User: I want to learn what makes a nanobody better against one particular target, by following edits one at a time. Here are the two sequences, numbered sequentially along each chain rather than by an antibody scheme.

Target, a nuclear transport factor 2 family protein from Pseudomonadaceae (possibly one domain of it): MDKQLPPPIAAFYSLSNGQEGLLLGQCFSADAVVVDERRSHVGLDEISAWLSEAQRLYRFRAEPLEFLDQGAQAIIPTKVTGTFPGSPIELRYVFHINGERIERLEIR

Starting nanobody, the first baseline: EVQLVESGGGVVQPGGSLRLSCVASRIIDDSYIMAWYRQTPGNQRDWLATIATGDRTIYADSVKGRFTVSRDNAKNTVYLQMNSLRPEDTALYYCRDLQNLYWGQGTLVTVSS

This is the structural model for those sequences.
């Protein structure tokens, strides 16, 4: 996929894949919500814990496959490879951004 | 859709207290994520506090210890208890449904002597 992702989304994928030097607050707003596996992670501390635990448990890599820009939201089918049963799996990452930061991410 | 109506704003002296209410038009249960914001003229809305599943609460540093968010699911209402108010707390206060990203219309709080 060679189409440019919005900067906060591109930063999120880099951070998810272990790139050092990125701060979570550069990707997410302070009030952001992540919904994953029917659980909500609210604010930067909870989102940080969620991401770190997922990286530790599954050693996953997340590869964006496509960028479906729908104005108010961005839908990115993502190939997730890791140590979990059923890997690799394709999941739908649905982002809402407020210009410069992700305010909501839902992983379906 | 969810409609949100804030109330409880008004004029109060520094050091005073107010409780804001946000009534939702549909049933909200403890799985809903609701938040409070405020806005001064010419500025973006500032996040203040969030109440999430299991009545988990999170506060911005600027209001921590002075503001308390809570909810009453039987009344479809979220509250913001504001104590030790300061002139810089003067703003239009909004509630927001963070599940569906809907805003209320706002209620004005003025803190002045």
């Amino acid at each position: 996929m060679d189409k440019q992702l919005p900067p906060p989304i591109a930063a999120f994928y880099s951070l998810s894949n272990g790139q050092e030097g990125l701060l979570l607050g550069q990707c997410f707003s302070a009030d952001a919500v992540v919904v994953d596996e029917r659980r909500s992670h609210v604010g930067l501390d909870e989102i940080s814990a969620w991401l770190s635990e997922a990286q530790r448990l599954y050693r996953f890599r997340a590869e964006p496959l496509e960028f479906l820009d729908q104005g108010a939201q961005a839908i990115i089918p993502t190939k997730v490879t890791g140590t979990f049963p059923g890997s690799p799996i394709e999941l739908r990452y649905v982002f809402h951004i407020n210009g410069e930061r992700i305010e909501r991410l839902e992983i379906r | 859709e969810v409609q949100l109506v804030e109330s409880g704003g008004g004029v109060v002296q520094p050091g005073g207290s107010l409780r804001l209410s946000c009534v939702a038009s549909r049933i909200i249960d403890d799985s809903y994520i609701m938040a409070w914001y405020r806005q001064t003229p010419g500025n973006q809305r500032d996040w203040l506090a969030t109440i999430a599943t299991g009545d988990r609460t999170i506060y911005a540093d600027s209001v921590k210890g002075r503001f308390t968010v809570s909810r009453d699911n039987a009344k479809n209402t979220v509250y913001l208890q504001m104590n030790s108010l300061r002139p810089e707390d003067t703003a239009l206060y909004y509630c927001r449904d963070l599940q569906n990203l809907y805003w209320g219309q706002g209620t004005l709080v003025t803190v002045s002597s």

What does the site on the target look like?

Reply: It is a mostly stranded surface. Target residues Val33 and Val42 give it a greasy centre, and charged residues surround them: Asp31 in a loop, Glu46 in a helix, Glu103 and Arg104 on a strand. Ala30, Ser40, Gly43 and His96 complete it. The nanobody meets it with all three CDRs plus framework residues Tyr37 and Trp47. All that is said here about structure and binding is computed, not measured, so whether any of these designs really binds is unknown.

User: Trial 1 is Leu101 to Pro, in CDR3. In the baseline, Leu101 rests against the target's His96 and Arg104. What happens with proline there?

Reply: The edit is predicted to impair binding strongly, so the baseline stays. The model finds no placement it trusts, which leaves no new contacts to read. Proline is smaller and more rigid than leucine, and probably fills this spot less well.

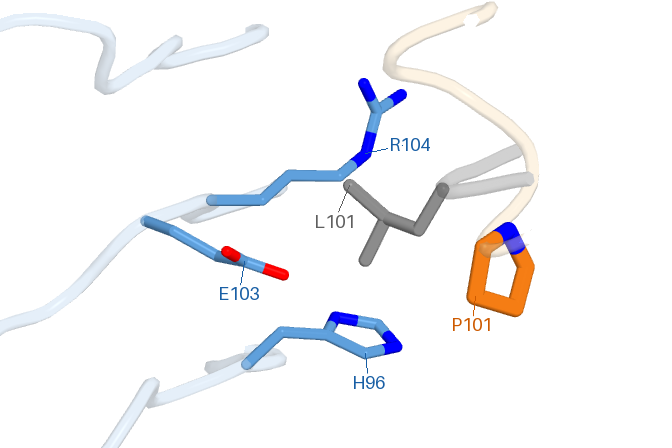
Leu101 to Pro, with the old side chain in gray, the new one in orange and target residues His96, Glu103 and Arg104 in blue. Throughout, dashed lines are the polar contacts of just the one model drawn; the discussion ignores those that don't recur across predictions.

User: Trial 2 is Leu98 to Glu, also in CDR3. Leu98 lies against the target's Val33, and its backbone hydrogen-bonds to Arg104. How does glutamate do?

Reply: Binding is predicted to be strongly impaired, and the baseline is kept. No reliable pose emerges for Glu98. A likely reason is charge: the edit puts an acid in a region where the target already has Asp31.

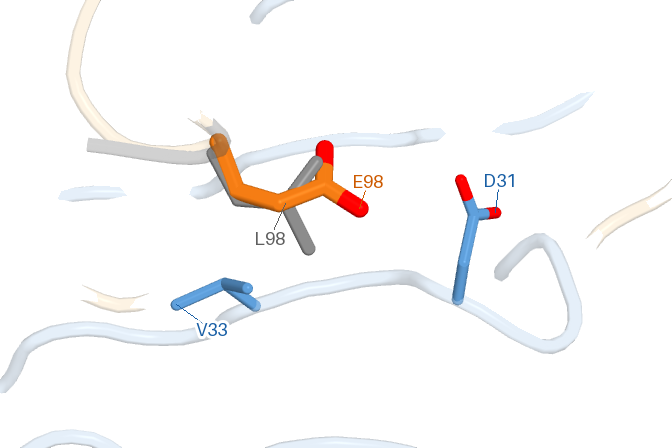
Leu98 to Glu, laid onto the baseline's pose, with target residues Asp31 and Val33.

User: Trial 3 is Ile33 to Val, in CDR1. Ile33 packs against both Val33 and Val42 of the target. Valine is just as greasy and only slightly smaller. Does that matter?

Reply: It does in the prediction, which has this edit impairing binding strongly. The baseline is unchanged. The model cannot place the variant with confidence, so Val33 of the binder has no contacts to report. The shorter side chain may fill the space over the two target valines less completely, though so large an effect from so small a change is surprising.

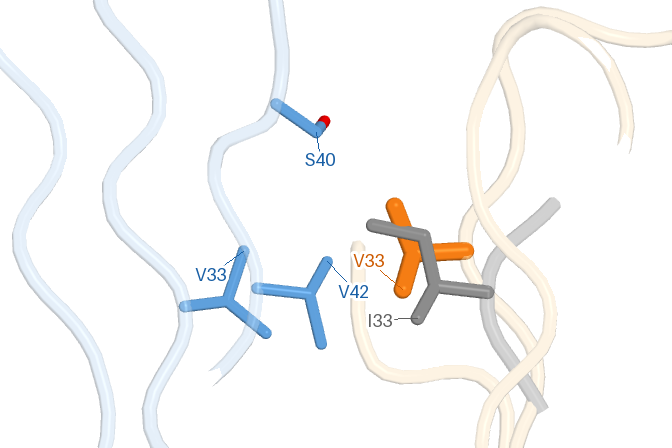
Ile33 to Val, with target residues Val33, Ser40 and Val42.

User: Trial 4 is Arg96 to Trp, in CDR3. Arg96 forms a salt bridge with the target's Glu103. Can a large aromatic ring take over?

Reply: Not according to the model: the edit is predicted to impair binding strongly, and Arg96 stays in the baseline. The predicted complex is too uncertain to assign contacts to Trp96. Tryptophan has no positive charge, so it cannot pair with Glu103 as arginine does, which is the probable cause.

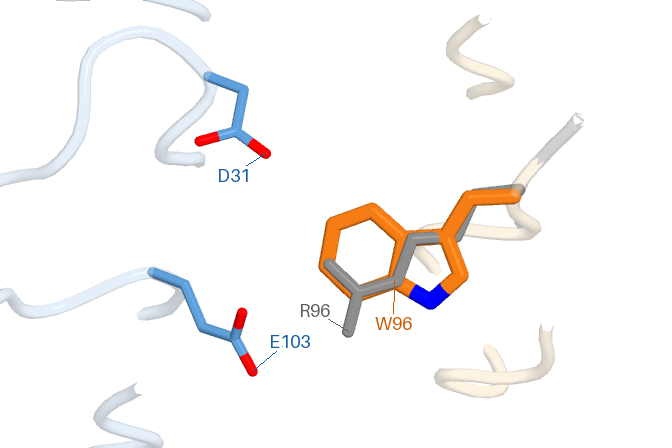
Arg96 to Trp, laid onto the baseline's pose, with target residues Asp31 and Glu103.

User: Trial 5 returns to position 101 with Leu101 to Phe. The leucine still sits against His96 and Arg104. Phenylalanine is greasy too, but larger and aromatic.

Reply: Here again the edit is predicted to impair binding by a large margin, and the baseline holds. There is no dependable pose for Phe101. Perhaps the ring is too big for the room leucine occupies; being nonpolar is evidently not enough here.

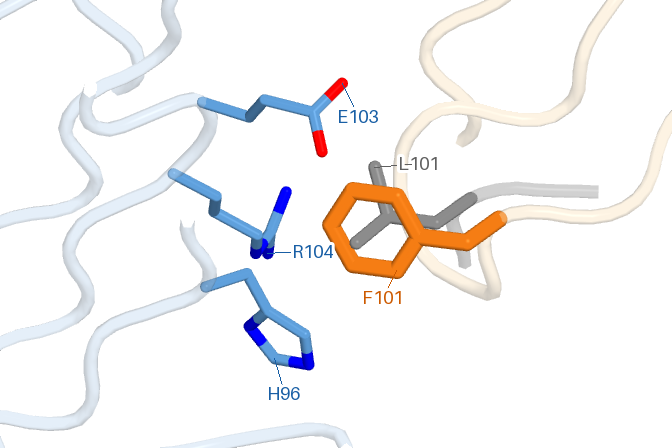
Leu101 to Phe, with target residues His96, Glu103 and Arg104.

User: Trial 6 is Leu98 to Ile. The old residue touches Val33 and makes its backbone hydrogen bond to Arg104. The new one has the same atoms, branched differently.

Reply: Even so, the edit is predicted to impair binding strongly, and leucine remains. The model does not settle on a pose for Ile98. The contacts give no explanation, since size and polarity hardly change.

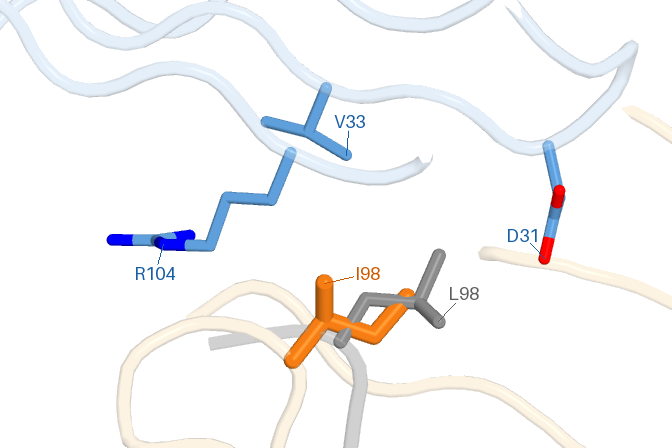
Leu98 to Ile, with target residues Asp31, Val33 and Arg104.

User: Trial 7 is Arg56 to Tyr, in CDR2. Arg56 does several jobs: its side chain hydrogen-bonds to the backbone of the target's Ser40, and it packs against Glu46 and forms a salt bridge with it. What does tyrosine keep of that?

Reply: Nothing that can be read with confidence. Binding is predicted to be strongly impaired, the pose is unreliable, and the baseline is retained. Tyrosine can hydrogen-bond but carries no positive charge, so the likely loss is the pairing with Glu46.

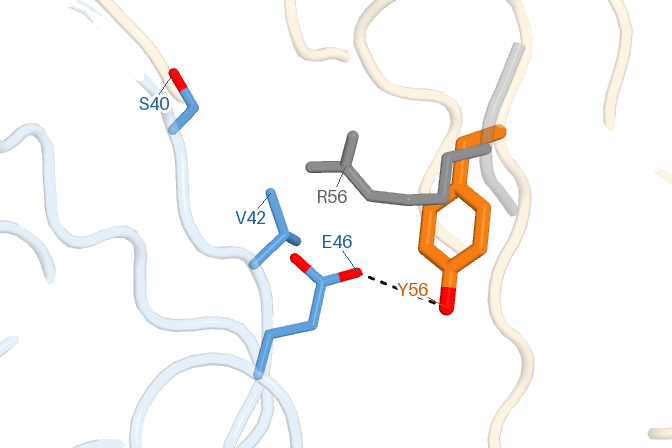
Arg56 to Tyr, with target residues Ser40, Val42 and Glu46.

User: Trial 8 is Leu98 to Asp, at the position that touches Val33 and Arg104. This is a shorter acid than the glutamate of trial 2.

Reply: The outcome is similar: the edit is predicted to impair binding strongly, with no trustworthy placement, and the baseline stands. Repulsion between the new acid and the target's Asp31 is again a reasonable inference.

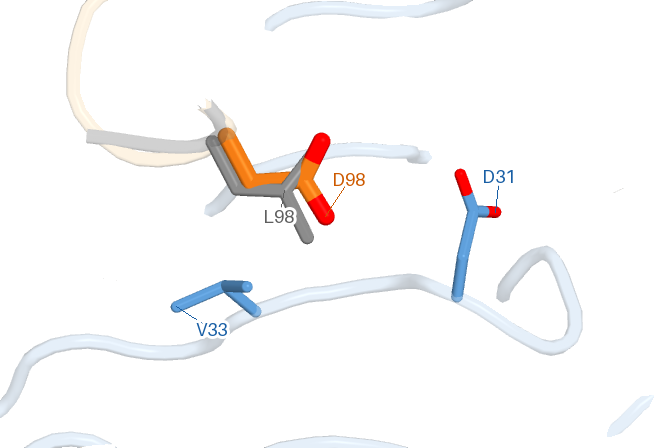
Leu98 to Asp, laid onto the baseline's pose, with target residues Asp31 and Val33.

User: Trial 9 is Gln99 to Asn, next door in CDR3. Gln99 makes only marginal contact with Arg104. Asparagine keeps the amide on a shorter side chain.

Reply: This edit is predicted to improve binding, and it is carried forward: the baseline now has Asn99. The new residue's contact with Arg104 is just as slight as the old one's, so the contacts do not explain the gain.

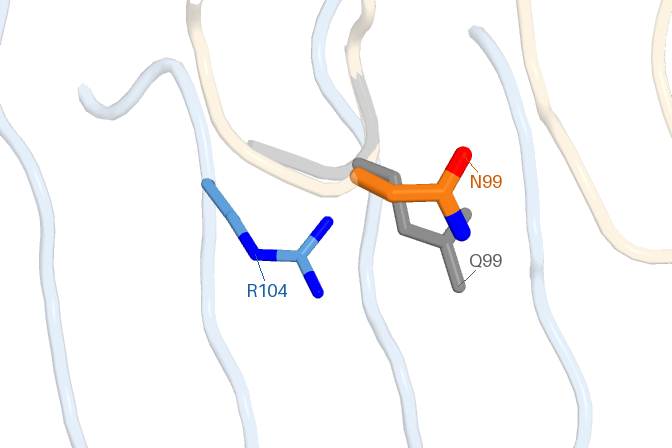
Gln99 to Asn, with target residue Arg104.

User: Trial 10, on the Asn99 baseline, is Arg96 to Ser. The arginine still pairs with Glu103, and serine is small and polar.

Reply: Strong impairment of binding is the prediction, so Arg96 is kept. No confident complex forms in the model. As with tryptophan, the charge that answers Glu103 is gone, which probably accounts for it.

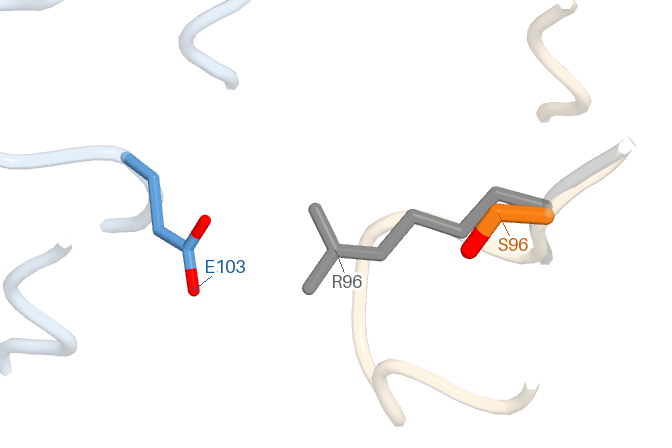
Arg96 to Ser, laid onto the baseline's pose, with target residue Glu103.

User: Trial 11 repeats Leu101 to Pro, now with Asn99 present. Leu101 has the same neighbours, His96 and Arg104. Does the new background change the answer?

Reply: It does not. The edit is still predicted to impair binding strongly, the pose is still unresolved, and the baseline stays. Proline's poorer filling of leucine's place remains the plausible reason.

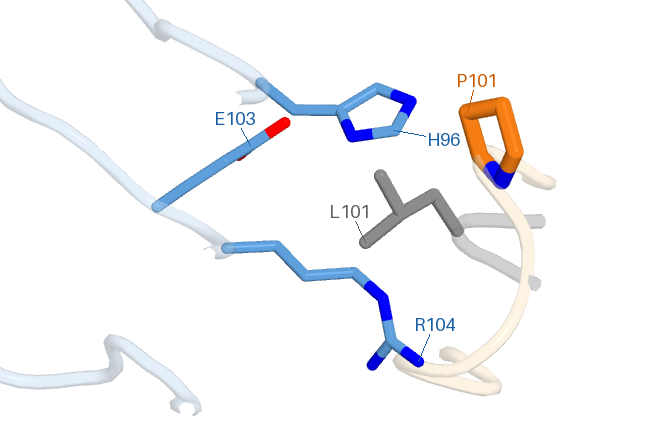
Leu101 to Pro on the Asn99 baseline, laid onto its pose, with target residues His96, Glu103 and Arg104.

User: Trial 12 is Asn99 to Tyr. Asn99 only grazes Arg104, so a big aromatic side chain has a chance to reach more of the target.

Reply: It does reach more, yet the edit is predicted to impair binding, plainly though less severely than the failures so far. Asn99 stays. Tyr99 packs against the target's Val35 and its backbone hydrogen-bonds to Arg104, while Leu98 loses its own backbone bond to Arg104. Ile33 still touches Val33. The contacts gained and lost do not explain the decline.

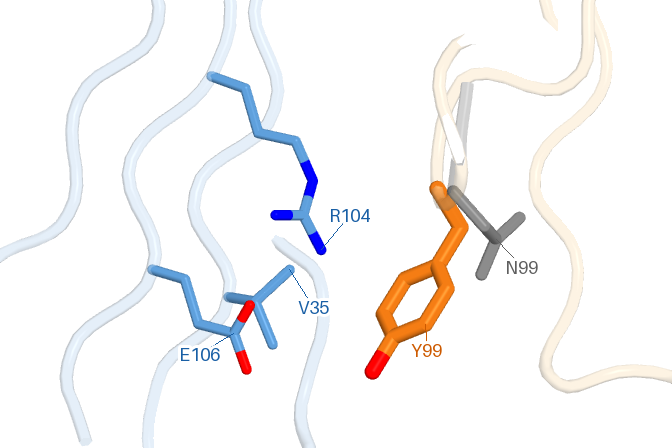
Asn99 to Tyr, with target residues Val35, Arg104 and Glu106.

User: Trial 13 is Arg96 to Ile, replacing the partner of Glu103 with a greasy, uncharged side chain.

Reply: The edit is predicted to impair binding strongly, and the baseline keeps its arginine. The model offers no firm pose for Ile96. Isoleucine cannot form a salt bridge with Glu103, an explanation that fits all three replacements seen here.

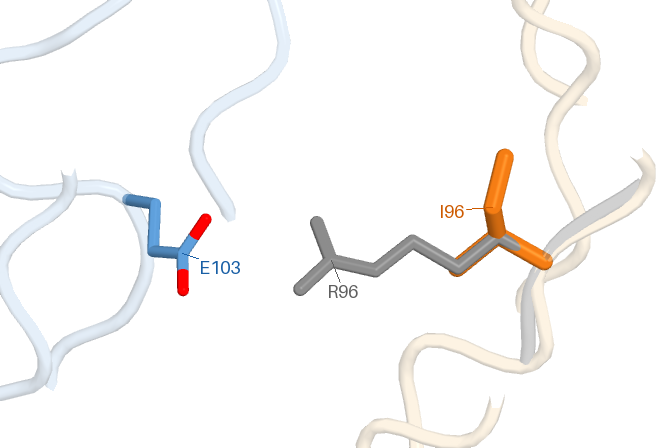
Arg96 to Ile, laid onto the baseline's pose, with target residue Glu103.

User: Trial 14 brings back Leu98 to Ile, this time beside Asn99. Leu98 is against Val33, with its backbone bonded to Arg104.

Reply: As before, binding is predicted to be strongly impaired, without a pose worth reading, and Leu98 stays. The contacts still do not say why.

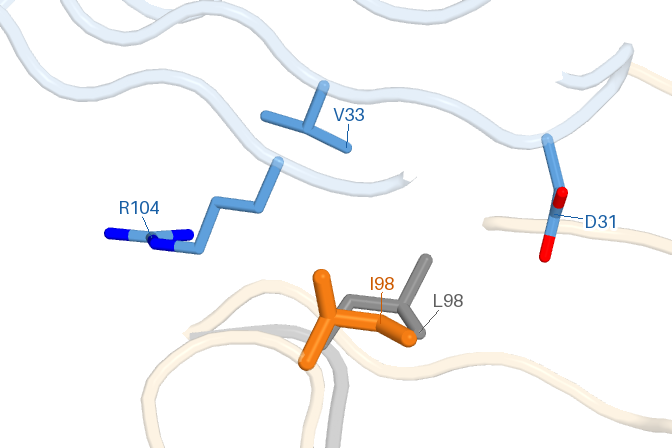
Leu98 to Ile on the Asn99 baseline, with target residues Asp31, Val33 and Arg104.

User: Trial 15 is Leu98 to Phe, a larger greasy side chain at the position facing Val33.

Reply: It too is predicted to impair binding strongly, so it is not adopted. This time the contacts are readable: Phe98 keeps both the packing on Val33 and the backbone hydrogen bond to Arg104. Elsewhere, Thr53 and Arg56 gain hydrogen bonds to Ser40, while Ile33 shifts from Val42 to Val33 and Trp47 loses Ala30. That mixed picture does not account for so large a drop.

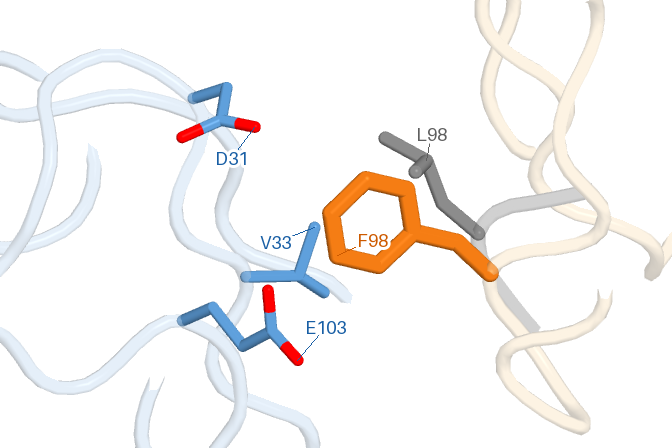
Leu98 to Phe, with target residues Asp31, Val33 and Glu103.

User: Trial 16 is Thr50 to Asn, in CDR2. Thr50 packs on the target's Val42.

Reply: The edit is predicted to impair binding strongly, and the baseline is unchanged. Asn50 gets no confident placement. Asparagine is more polar than threonine, so it is probably a poorer neighbour for a valine.

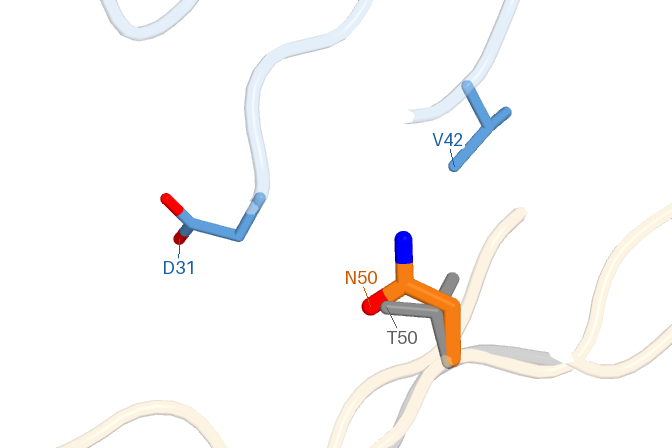
Thr50 to Asn, laid onto the baseline's pose, with target residues Asp31 and Val42.

User: Trial 17 is Leu98 to Lys. The leucine's contacts are Val33 and, through its backbone, Arg104. Lysine is long and positively charged.

Reply: This edit is predicted to improve binding, and the baseline now carries Lys98 together with Asn99. Lys98 keeps the packing on Val33 and the backbone bond to Arg104, and adds a salt bridge to Asp31 and a side-chain hydrogen bond to that residue's backbone. Ile33 also touches Val33. The likely reason is the opposite charge now facing Asp31.

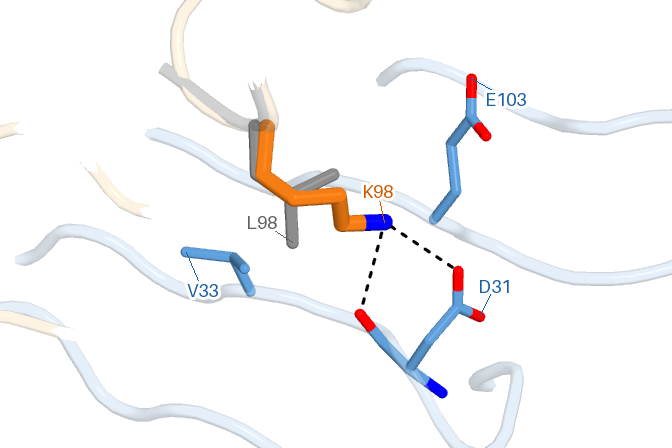
Leu98 to Lys, with target residues Asp31, Val33 and Glu103.

User: Trial 18, on the Lys98 baseline, is Arg56 to Ser. Arg56 bonds to the backbone of Ser40 and pairs with Glu46.

Reply: Binding is predicted to be strongly impaired, so Arg56 remains. Ser56 holds no lasting contact with the target. It is short and uncharged, and presumably cannot replace the link to Glu46.

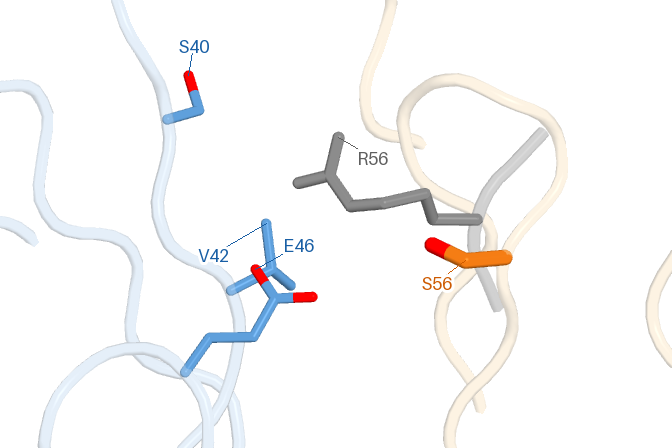
Arg56 to Ser, with target residues Ser40, Val42 and Glu46.

User: Which design is best overall, then?

Reply: The one with Asn99 and Lys98, which is predicted to bind far better than the start, through an interface modelled with moderate confidence.

Final nanobody: EVQLVESGGGVVQPGGSLRLSCVASRIIDDSYIMAWYRQTPGNQRDWLATIATGDRTIYADSVKGRFTVSRDNAKNTVYLQMNSLRPEDTALYYCRDKNNLYWGQGTLVTVSS

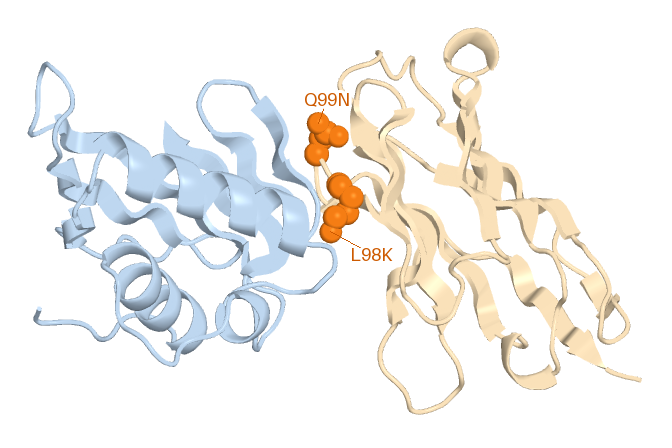
The whole final complex, with the target in pale blue, the binder in pale orange and the side chains that differ from the start as orange spheres.

User: What does this target want from a binder?

Reply: The predictions favor matching its charges around a greasy centre. Positive side chains belong opposite its acids: Arg96 for Glu103, Arg56 for Glu46 and Lys98 for Asp31. Every uncharged replacement tried at 96 or 56 is predicted to be much worse. At 98, avoid acids; isoleucine and phenylalanine also do badly, for reasons the contacts leave open. Lys98 is tested only alongside Asn99.

Over the valines, the predictions favor keeping Ile33 and Thr50, though each rests on a single replacement. Leu101, against His96 and Arg104, looks sensitive to size and shape, since both proline and phenylalanine fail there. At 99, asparagine is preferred to glutamine and tyrosine, without a clear cause, and the tyrosine shows that extra contacts need not mean better predicted binding. Tyr37 and Trp47, near Asp31, and Ile58, on Val42, also contribute contacts, but no edit tests them.